How does a small antibody domain grip a surface where greasy side chains lie among lysines, arginines and glutamines? It has to cover the hydrocarbon without stranding the polar groups. That was the problem posed by a helix and neighbouring strands of BWI96_20670, a UPF0102 protein from Cytophagales.

The target sequence: MKPIVGFTFKSCHLSFTFHQPTLNFVLTTTQLGQKGEALAAQILQAKGYEIIHQNYRAGRAEIDLIARKDDWILFVEVKTRTNLSYGYPESFVSPKKIERIKKAADQFVYETNWRGNIRFDVIAISMSRTKTEIEHFEDAL

The starting binder, a nanobody: EVQLVESGGGLVQAGGSLRLSCVASGITIEYETMAWYRQPPGNERDWVATIADGLTYYADSVKGRFTVSRDNAKNTLYLQMNSLEPEDTATYYCWDLWLDIWGQGTLVTVSS

Predicted complex (target, then binder):
Amino acid sequence: MKPIVGFTFKSCHLSFTFHQPTLNFVLTTTQLGQKGEALAAQILQAKGYEIIHQNYRAGRAEIDLIARKDDWILFVEVKTRTNLSYGYPESFVSPKKIERIKKAADQFVYETNWRGNIRFDVIAISMSRTKTEIEHFEDAL
Amino acid sequence: EVQLVESGGGLVQAGGSLRLSCVASGITIEYETMAWYRQPPGNERDWVATIADGLTYYADSVKGRFTVSRDNAKNTLYLQMNSLEPEDTATYYCWDLWLDIWGQGTLVTVSS
Repeated sequence: MKPIVGFTFKSCHLSFTFHQPTLNFVLTTTQLGQKGEALAAQILQAKGYEIIHQNYRAGRAEIDLIARKDDWILFVEVKTRTNLSYGYPESFVSPKKIERIKKAADQFVYETNWRGNIRFDVIAISMSRTKTEIEHFEDAL
Repeated sequence: EVQLVESGGGLVQAGGSLRLSCVASGITIEYETMAWYRQPPGNERDWVATIADGLTYYADSVKGRFTVSRDNAKNTLYLQMNSLEPEDTATYYCWDLWLDIWGQGTLVTVSS
């Protein structure tokens, strides 16, 4: 990710704090992931899903989003990057990651006594300050 | 200093329409991913609508009745609300995803 705004445009001693959102230059991987997850949740809600968990943990395993619509629960992995030009391979979730996701999903199903359908999806987001591309891969794990 | 200032709230009868505005200063909103949220009295803040890179997304409860848009020349985000119902009563907030900043909100009351 390249800086999109220099901080030469504002003073430090007046209304300094916006010049200080050097967030326009650099986001940590964690900050970018959090923004991607927020947007993914909104996309799922736009498709009629209720978000029932964010960052669900079961031991060492975690699921980015758990969503429900009718008799379906989705366990969703969110992949966020800043480079839209690469084409985002939806299937590139490591076997260990897949195992962890399915383990956490099994725990959730057990804890809630869920008897409906489940599906494992990936939402891939490529985003910058000025451009956002979103792909939702159903049943991708 | 970046600020988002909502306006256009008020009292309206069920079935009526209202347009909310969110005027941004200190940032050009043309390329921002922005959203409207609402907080009904005594409840948590709920997502309403998002505009990202020319695409728009809506919560099921407002789909077909609400339209999010922006006017780049006025640096303003809009929420057009039609066919209002008492359940739409809330304080409405404008939000910028990238900066994670909120406006102070504008109250909409829909009477039956």

Numbering runs sequentially along each chain, without an antibody scheme. Every structure and binding verdict here came from computation, not experiment. Each mutant carried several swaps in the binder and was compared with the template, the best design up to that point.

## Mutant 1

We begin with p.Glu32Asn and p.Leu99Arg. In CDR1, Glu32 formed a salt bridge with target Arg129; in CDR3, Leu99 grazed target Phe18 and Lys35. The pair was predicted to destabilize the complex severely, and no reliable pose emerged. Removing an acid and adding a base may have suited this cationic patch badly.

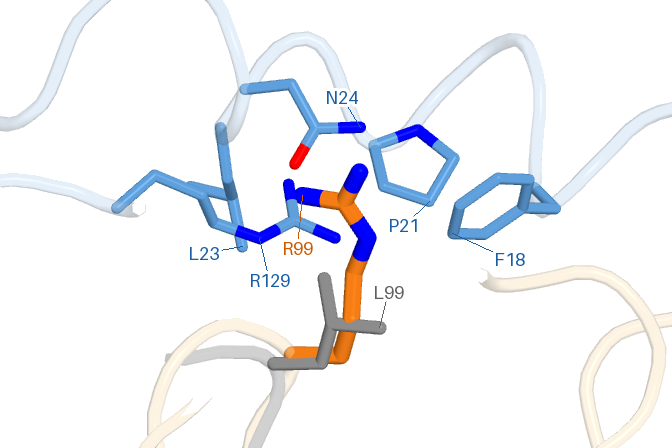
Swap p.Leu99Arg, overlaid on the template pose near target Phe18, Leu23 and Arg129, with the old side chain gray, the new orange and the target blue. Only one of the repeated predictions is pictured each time, with dashes for its possible hydrogen bonds; the text goes by what most predictions agree on, which may be fewer bonds.

## Mutant 2

Next came p.Tyr31Asn and p.Thr50Ala. Tyr31 rested on target Thr130, while Thr50, in CDR2, hydrogen-bonded to target Gln42. This was a far poorer predicted binder, with no dependable placement. Losing either the ring or the hydroxyl could explain that.

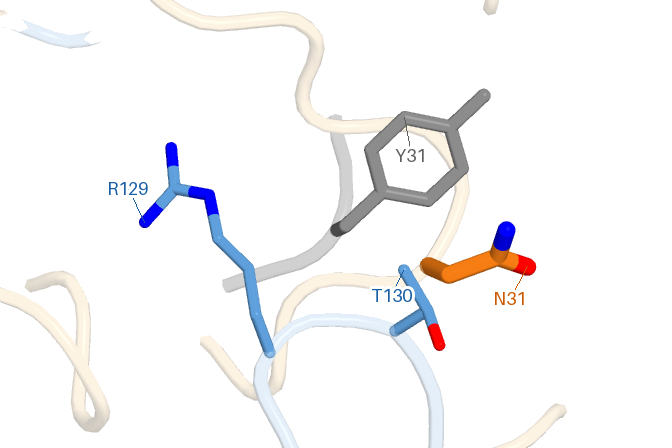
Swap p.Tyr31Asn beside target Arg129 and Thr130.

## Mutant 3

Here p.Glu32Gln neutralized the partner of target Arg129, and p.Tyr58Thr shortened a CDR2 residue brushing target Gln45 and Ala46. The mutant outperformed in silico and became the template. Gln32 only skimmed Arg129 and Thr130, and Thr58 skimmed Ala46. But the pose shifted, bringing binder Arg45, Asp100 and Trp102 against target Phe7, Phe9 and Gly6, respectively. The salt bridge was apparently dispensable.

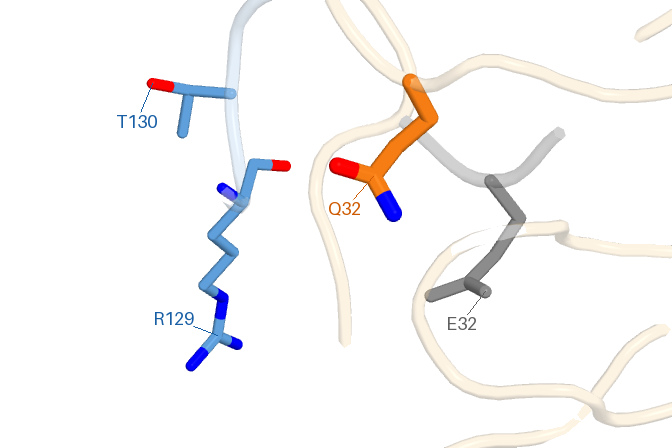
Swap p.Glu32Gln beside target Arg129 and Thr130.

## Mutant 4

The swaps p.Thr28Ser in CDR1 and p.Ala52Val in CDR2 altered residues without steady target contacts. They were predicted to stabilize the complex, and both were carried forward. Ser28 remained uninvolved, whereas Val52 packed against target Thr132 and Ile134. The pose moved, shedding the three contacts just gained. Valine's extra methyl groups plausibly filled space against the strand.

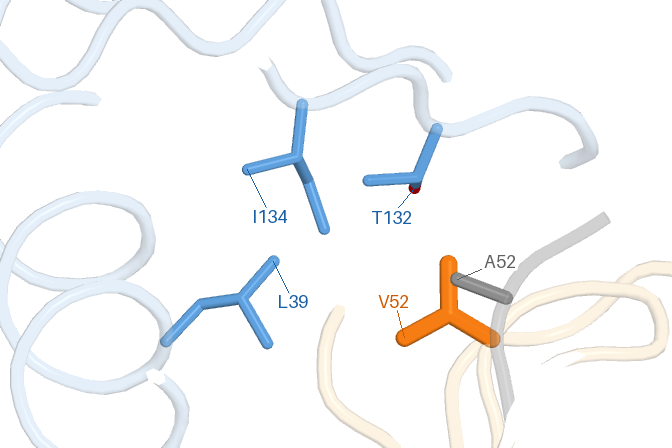
Swap p.Ala52Val near target Leu39, Thr132 and Ile134.

## Mutant 5

Now consider p.Val52Thr, p.Leu97Asp and p.Leu99Glu. Val52 sat on target Thr132 and Ile134. CDR3's Leu97 covered target Lys35, Leu39 and Met127, its backbone hydrogen-bonding to Lys35, which Leu99 grazed. The trio underperformed badly in silico, leaving no credible pose. Despite the nearby lysine, burying polar groups against hydrocarbon was probably costly.

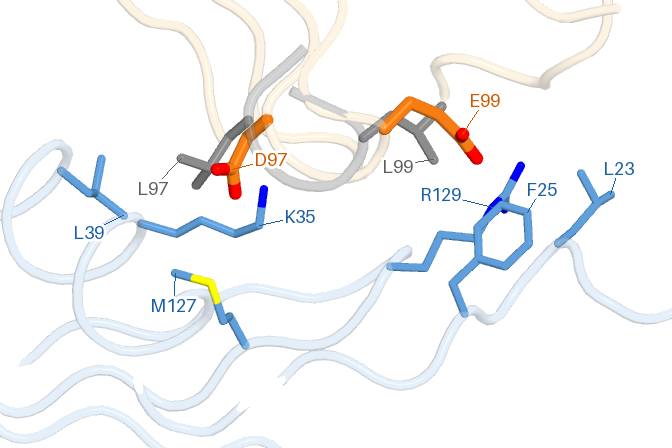
Swaps p.Leu97Asp and p.Leu99Glu, overlaid on the template pose near target Lys35, Leu39 and Met127.

## Mutant 6

With p.Leu97Phe and p.Leu99Met, the same two leucines facing target Lys35 stayed hydrophobic. The result was a much poorer predicted binder. Phe97 held Lys35 and Leu39 but missed Met127, and Met99 reached target Leu23. In the shifted pose, binder Trp98 lost its backbone hydrogen bond to Lys35. Either swap might have displaced the loop.

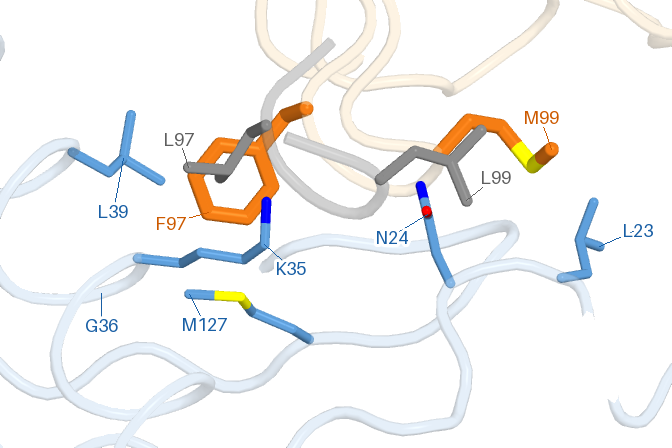
Swaps p.Leu97Phe and p.Leu99Met near target Leu23, Lys35, Leu39 and Met127.

## Mutant 7

This mutant combined p.Ile27Gln, p.Thr58Leu and p.Leu97Tyr. Ile27 barely reached target Arg129, Thr58 brushed Ala46, and Leu97 covered Lys35, Leu39 and Met127. Strong destabilization was predicted. Yet in the altered pose Gln27 hydrogen-bonded to Arg129 and Tyr97 to target Gln42, while Leu58 still brushed Ala46. Perhaps those bonds could not repay Tyr97's lost packing on Lys35 and Met127.

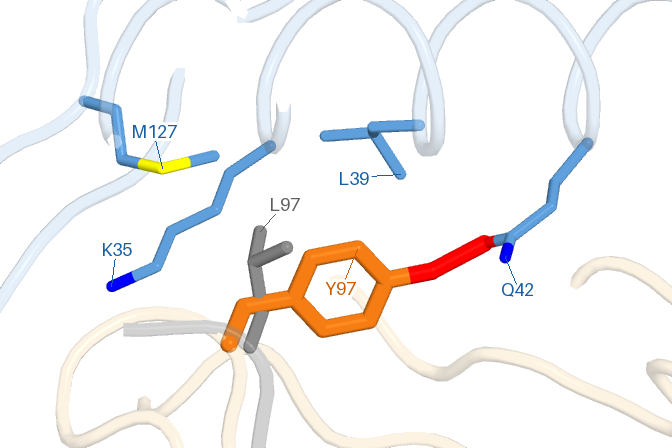
Swap p.Leu97Tyr among target Lys35, Leu39, Gln42 and Met127.

## Mutant 8

Two tyrosines changed in p.Tyr31Phe and p.Tyr57His. The first leaned on target Thr130; the second, in CDR2, on target Ile43 and Ala46. The mutant fell far behind in silico and had no trustworthy pose. Histidine may have covered that nonpolar patch poorly, though Tyr31's hydroxyl could also have mattered.

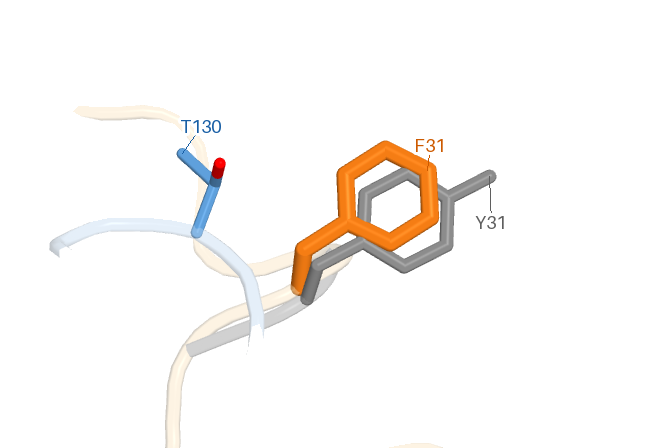
Swap p.Tyr31Phe, overlaid on the template pose beside target Thr130.

## Mutant 9

Then came p.Gln32Arg, p.Leu97Asn and p.Trp98Phe. Gln32 skimmed target Arg129 and Thr130, Leu97 covered Lys35, Leu39 and Met127, and Trp98 spanned Leu27, Thr82 and Met127 through Arg129. Predicted binding was far poorer, with no convincing pose. Charge repulsion and reduced hydrophobic cover were both plausible causes.

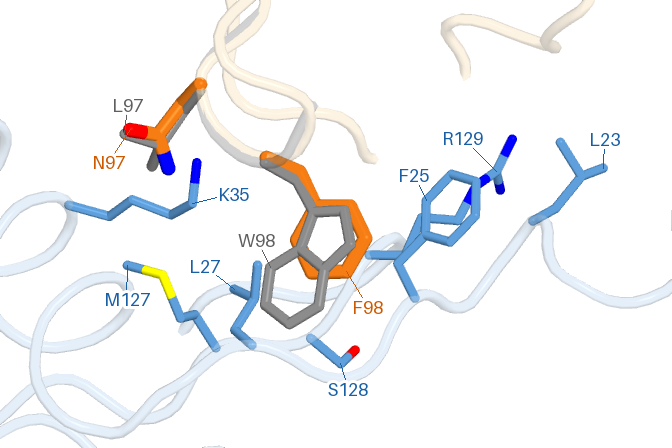
Swaps p.Trp98Phe and p.Leu97Asn, overlaid on the template pose near target Leu27, Lys35 and Met127.

## Mutant 10

The swaps p.Thr50Ser and p.Val52Thr were chemically modest. Thr50 bonded to target Gln42, and Val52 lay against Thr132 and Ile134. They were predicted to destabilize the complex sharply, and placement became uncertain. Each removed a methyl group, suggesting that nonpolar packing mattered here.

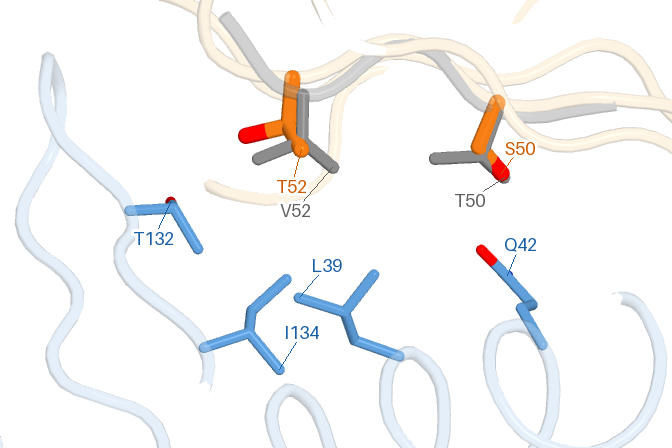
Swaps p.Val52Thr and p.Thr50Ser, overlaid on the template pose near target Gln42, Thr132 and Ile134.

## Mutant 11

In p.Leu97Pro and p.Leu99Val, CDR3 exchanged the leucine bonded to target Lys35 and the one grazing it. This mutant greatly underperformed in silico, without a settled pose. Proline restricts the backbone and may have distorted the loop.

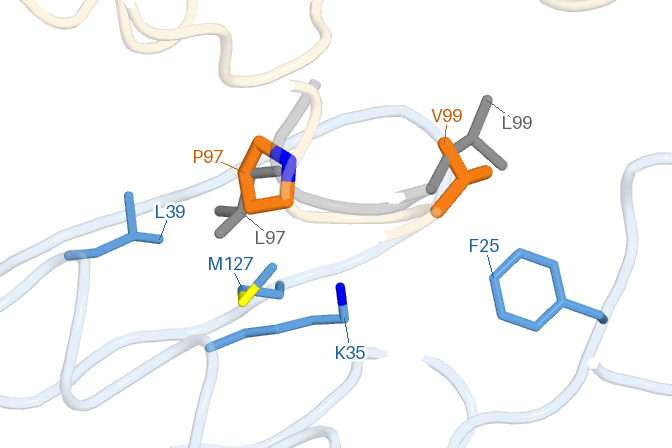
Swaps p.Leu97Pro and p.Leu99Val near target Lys35, Leu39 and Met127.

## Mutant 12

Take p.Gln32Asp, p.Thr50Tyr and p.Thr58Ile. Thr50 bonded to target Gln42, while Gln32 lightly touched Arg129 and Thr130, and Thr58 brushed Ala46. A far poorer predicted binder resulted, with no reliable pose. Tyrosine may have been too bulky against the helix.

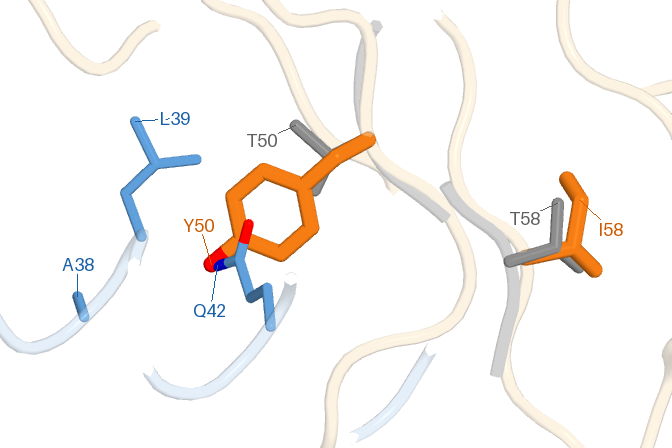
Swaps p.Thr50Tyr and p.Thr58Ile, overlaid on the template pose near target Ala38, Leu39 and Gln42.

## Mutant 13

The swaps p.Tyr31Phe, p.Val52Leu and p.Trp98Tyr changed the residues on target Thr130, on Ile134 and around Met127, respectively. The mutant underperformed heavily in silico. Although the pose shifted, Phe31 kept Thr130, Leu52 added target Leu39, and Tyr98 lost only Thr82. These contacts did not explain so large a drop.

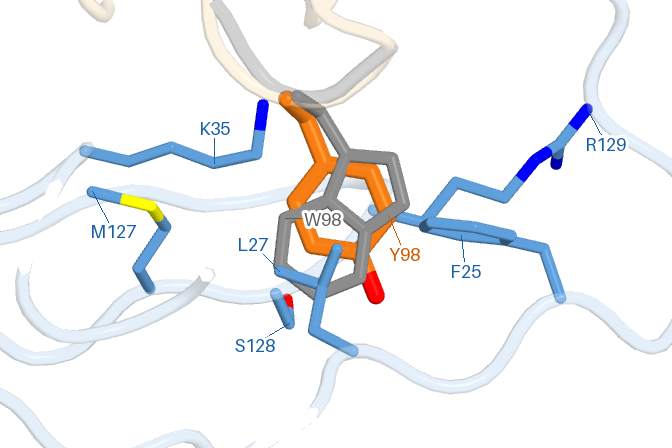
Swap p.Trp98Tyr near target Leu27, Lys35, Met127 and Arg129, with the old binder overlaid on the new pose.

## Mutant 14

Here the swaps were p.Leu55Arg, p.Trp95His and p.Leu97Phe. CDR2's Leu55 had no steady partner, CDR3's Trp95 grazed target Gln42, and Leu97 covered Lys35, Leu39 and Met127. This was a better predicted binder, and it became the template.

Arg55 hydrogen-bonded to the backbone of target Ile134, His95 made no lasting contact, and Phe97 traded Met127 for Ala38. As the pose shifted, binder Asp53 engaged target Lys131 and the Thr132 backbone, and Trp98 left Leu27 and packed against Lys35. Binder Thr33 lost its bond to Thr132. Since Phe97 also appeared in mutant 6, its effect probably depended on the accompanying swaps.

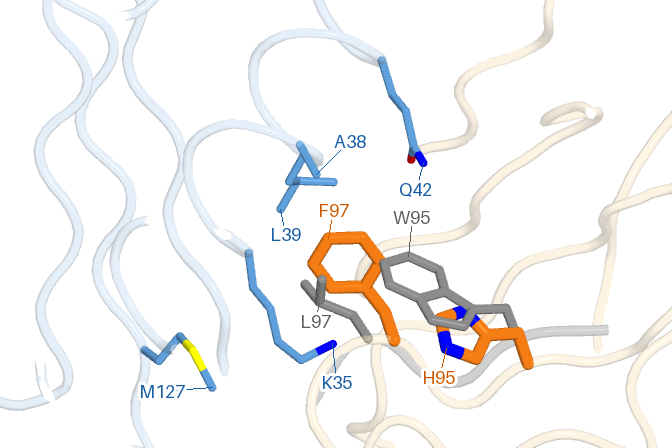
Swaps p.Leu97Phe and p.Trp95His near target Lys35, Ala38, Leu39 and Gln42.

## Mutant 15

Next, p.Phe97Val and p.Trp98Gln replaced the rings covering target Lys35, Ala38 and Leu39, and Leu32, Lys35, Gly36 and Met127, respectively. The prediction was severe destabilization, with no secure pose. The smaller side chains probably left much of the helix uncovered.

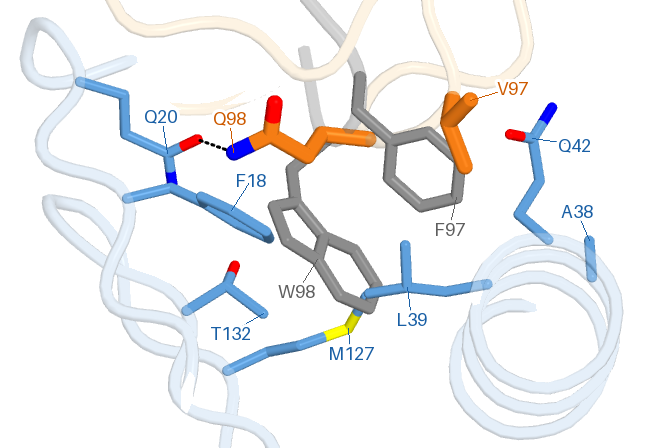
Swaps p.Trp98Gln and p.Phe97Val near target Ala38, Leu39 and Met127.

## Mutant 16

With p.Thr50His and p.Asp100Asn, we turn to Thr50's hydrogen bond with target Gln42 and CDR3 Asp100's salt bridge with Lys35. The pair fared far worse in silico and could not be placed reliably. Crowding at position 50, the lost charge, or both may have been responsible.

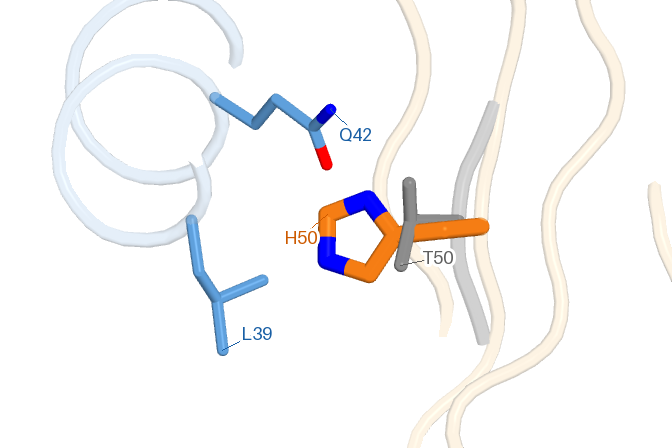
Swap p.Thr50His, overlaid on the template pose beside target Leu39 and Gln42.

## Mutant 17

The swaps p.Gln32Leu and p.Asp53Tyr replaced a glutamine now without steady contacts and the aspartate holding target Lys131 and the Thr132 backbone. This was a much poorer predicted binder. Neither new residue engaged the target. In the shifted pose, binder Thr33 and Trp98 bonded to Thr132, but Asp100 lost its salt bridge. Losing Asp53's hold on the strand may have unseated the interface.

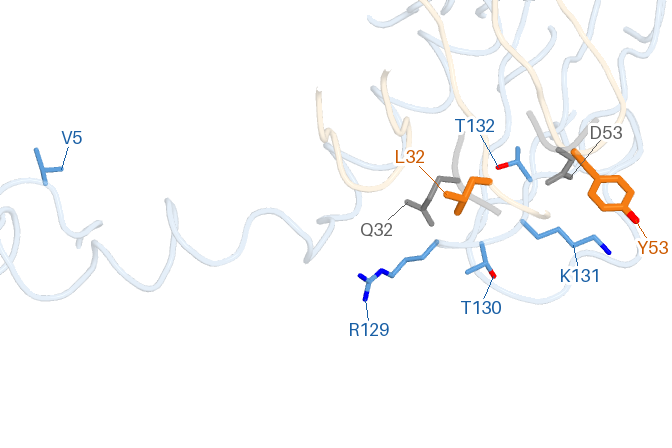
Swaps p.Asp53Tyr and p.Gln32Leu near target Arg129, Lys131 and Thr132.

## The design and the site

The overall best was mutant 14, a far better predicted binder than the start, with a confidently modelled interface. It carried p.Thr28Ser, p.Glu32Gln, p.Ala52Val, p.Leu55Arg, p.Tyr58Thr, p.Trp95His and p.Leu97Phe.

Its sequence: EVQLVESGGGLVQAGGSLRLSCVASGISIEYQTMAWYRQPPGNERDWVATIVDGRTYTADSVKGRFTVSRDNAKNTLYLQMNSLEPEDTATYYCHDFWLDIWGQGTLVTVSS

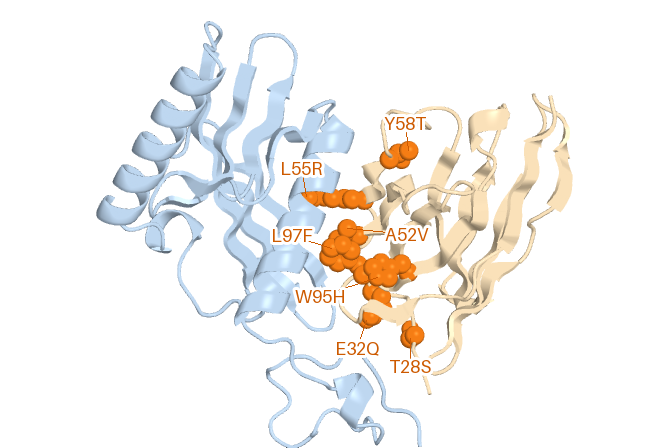
The final complex, with the target pale blue, the binder pale orange and side chains differing from the start as orange spheres.

So what did this target want? No swap was tested alone, so the lessons remain inferences. The predictions favored large hydrophobic side chains at binder positions 97 and 98, covering the helix around target Lys35 and Leu39, with Asp100 pairing with the lysine. They favored keeping binder Thr50, Tyr37 and Trp47 as hydrogen-bond partners for target Gln42, Tyr57 over Ile43 and Ala46, and Tyr31 on Thr130. Along the target's strand, they favored a compact, nonpolar Val52, with Asp53 and Arg55 bonding to the backbone.

They disfavored mutants that put polar residues or proline at binder position 97, shrank Trp98, or replaced Thr50, Val52 or even the lightly engaged Leu99. Above all, they favored keeping the hydrophobic cover and its polar anchors together, since new hydrogen bonds did not by themselves make a better predicted binder.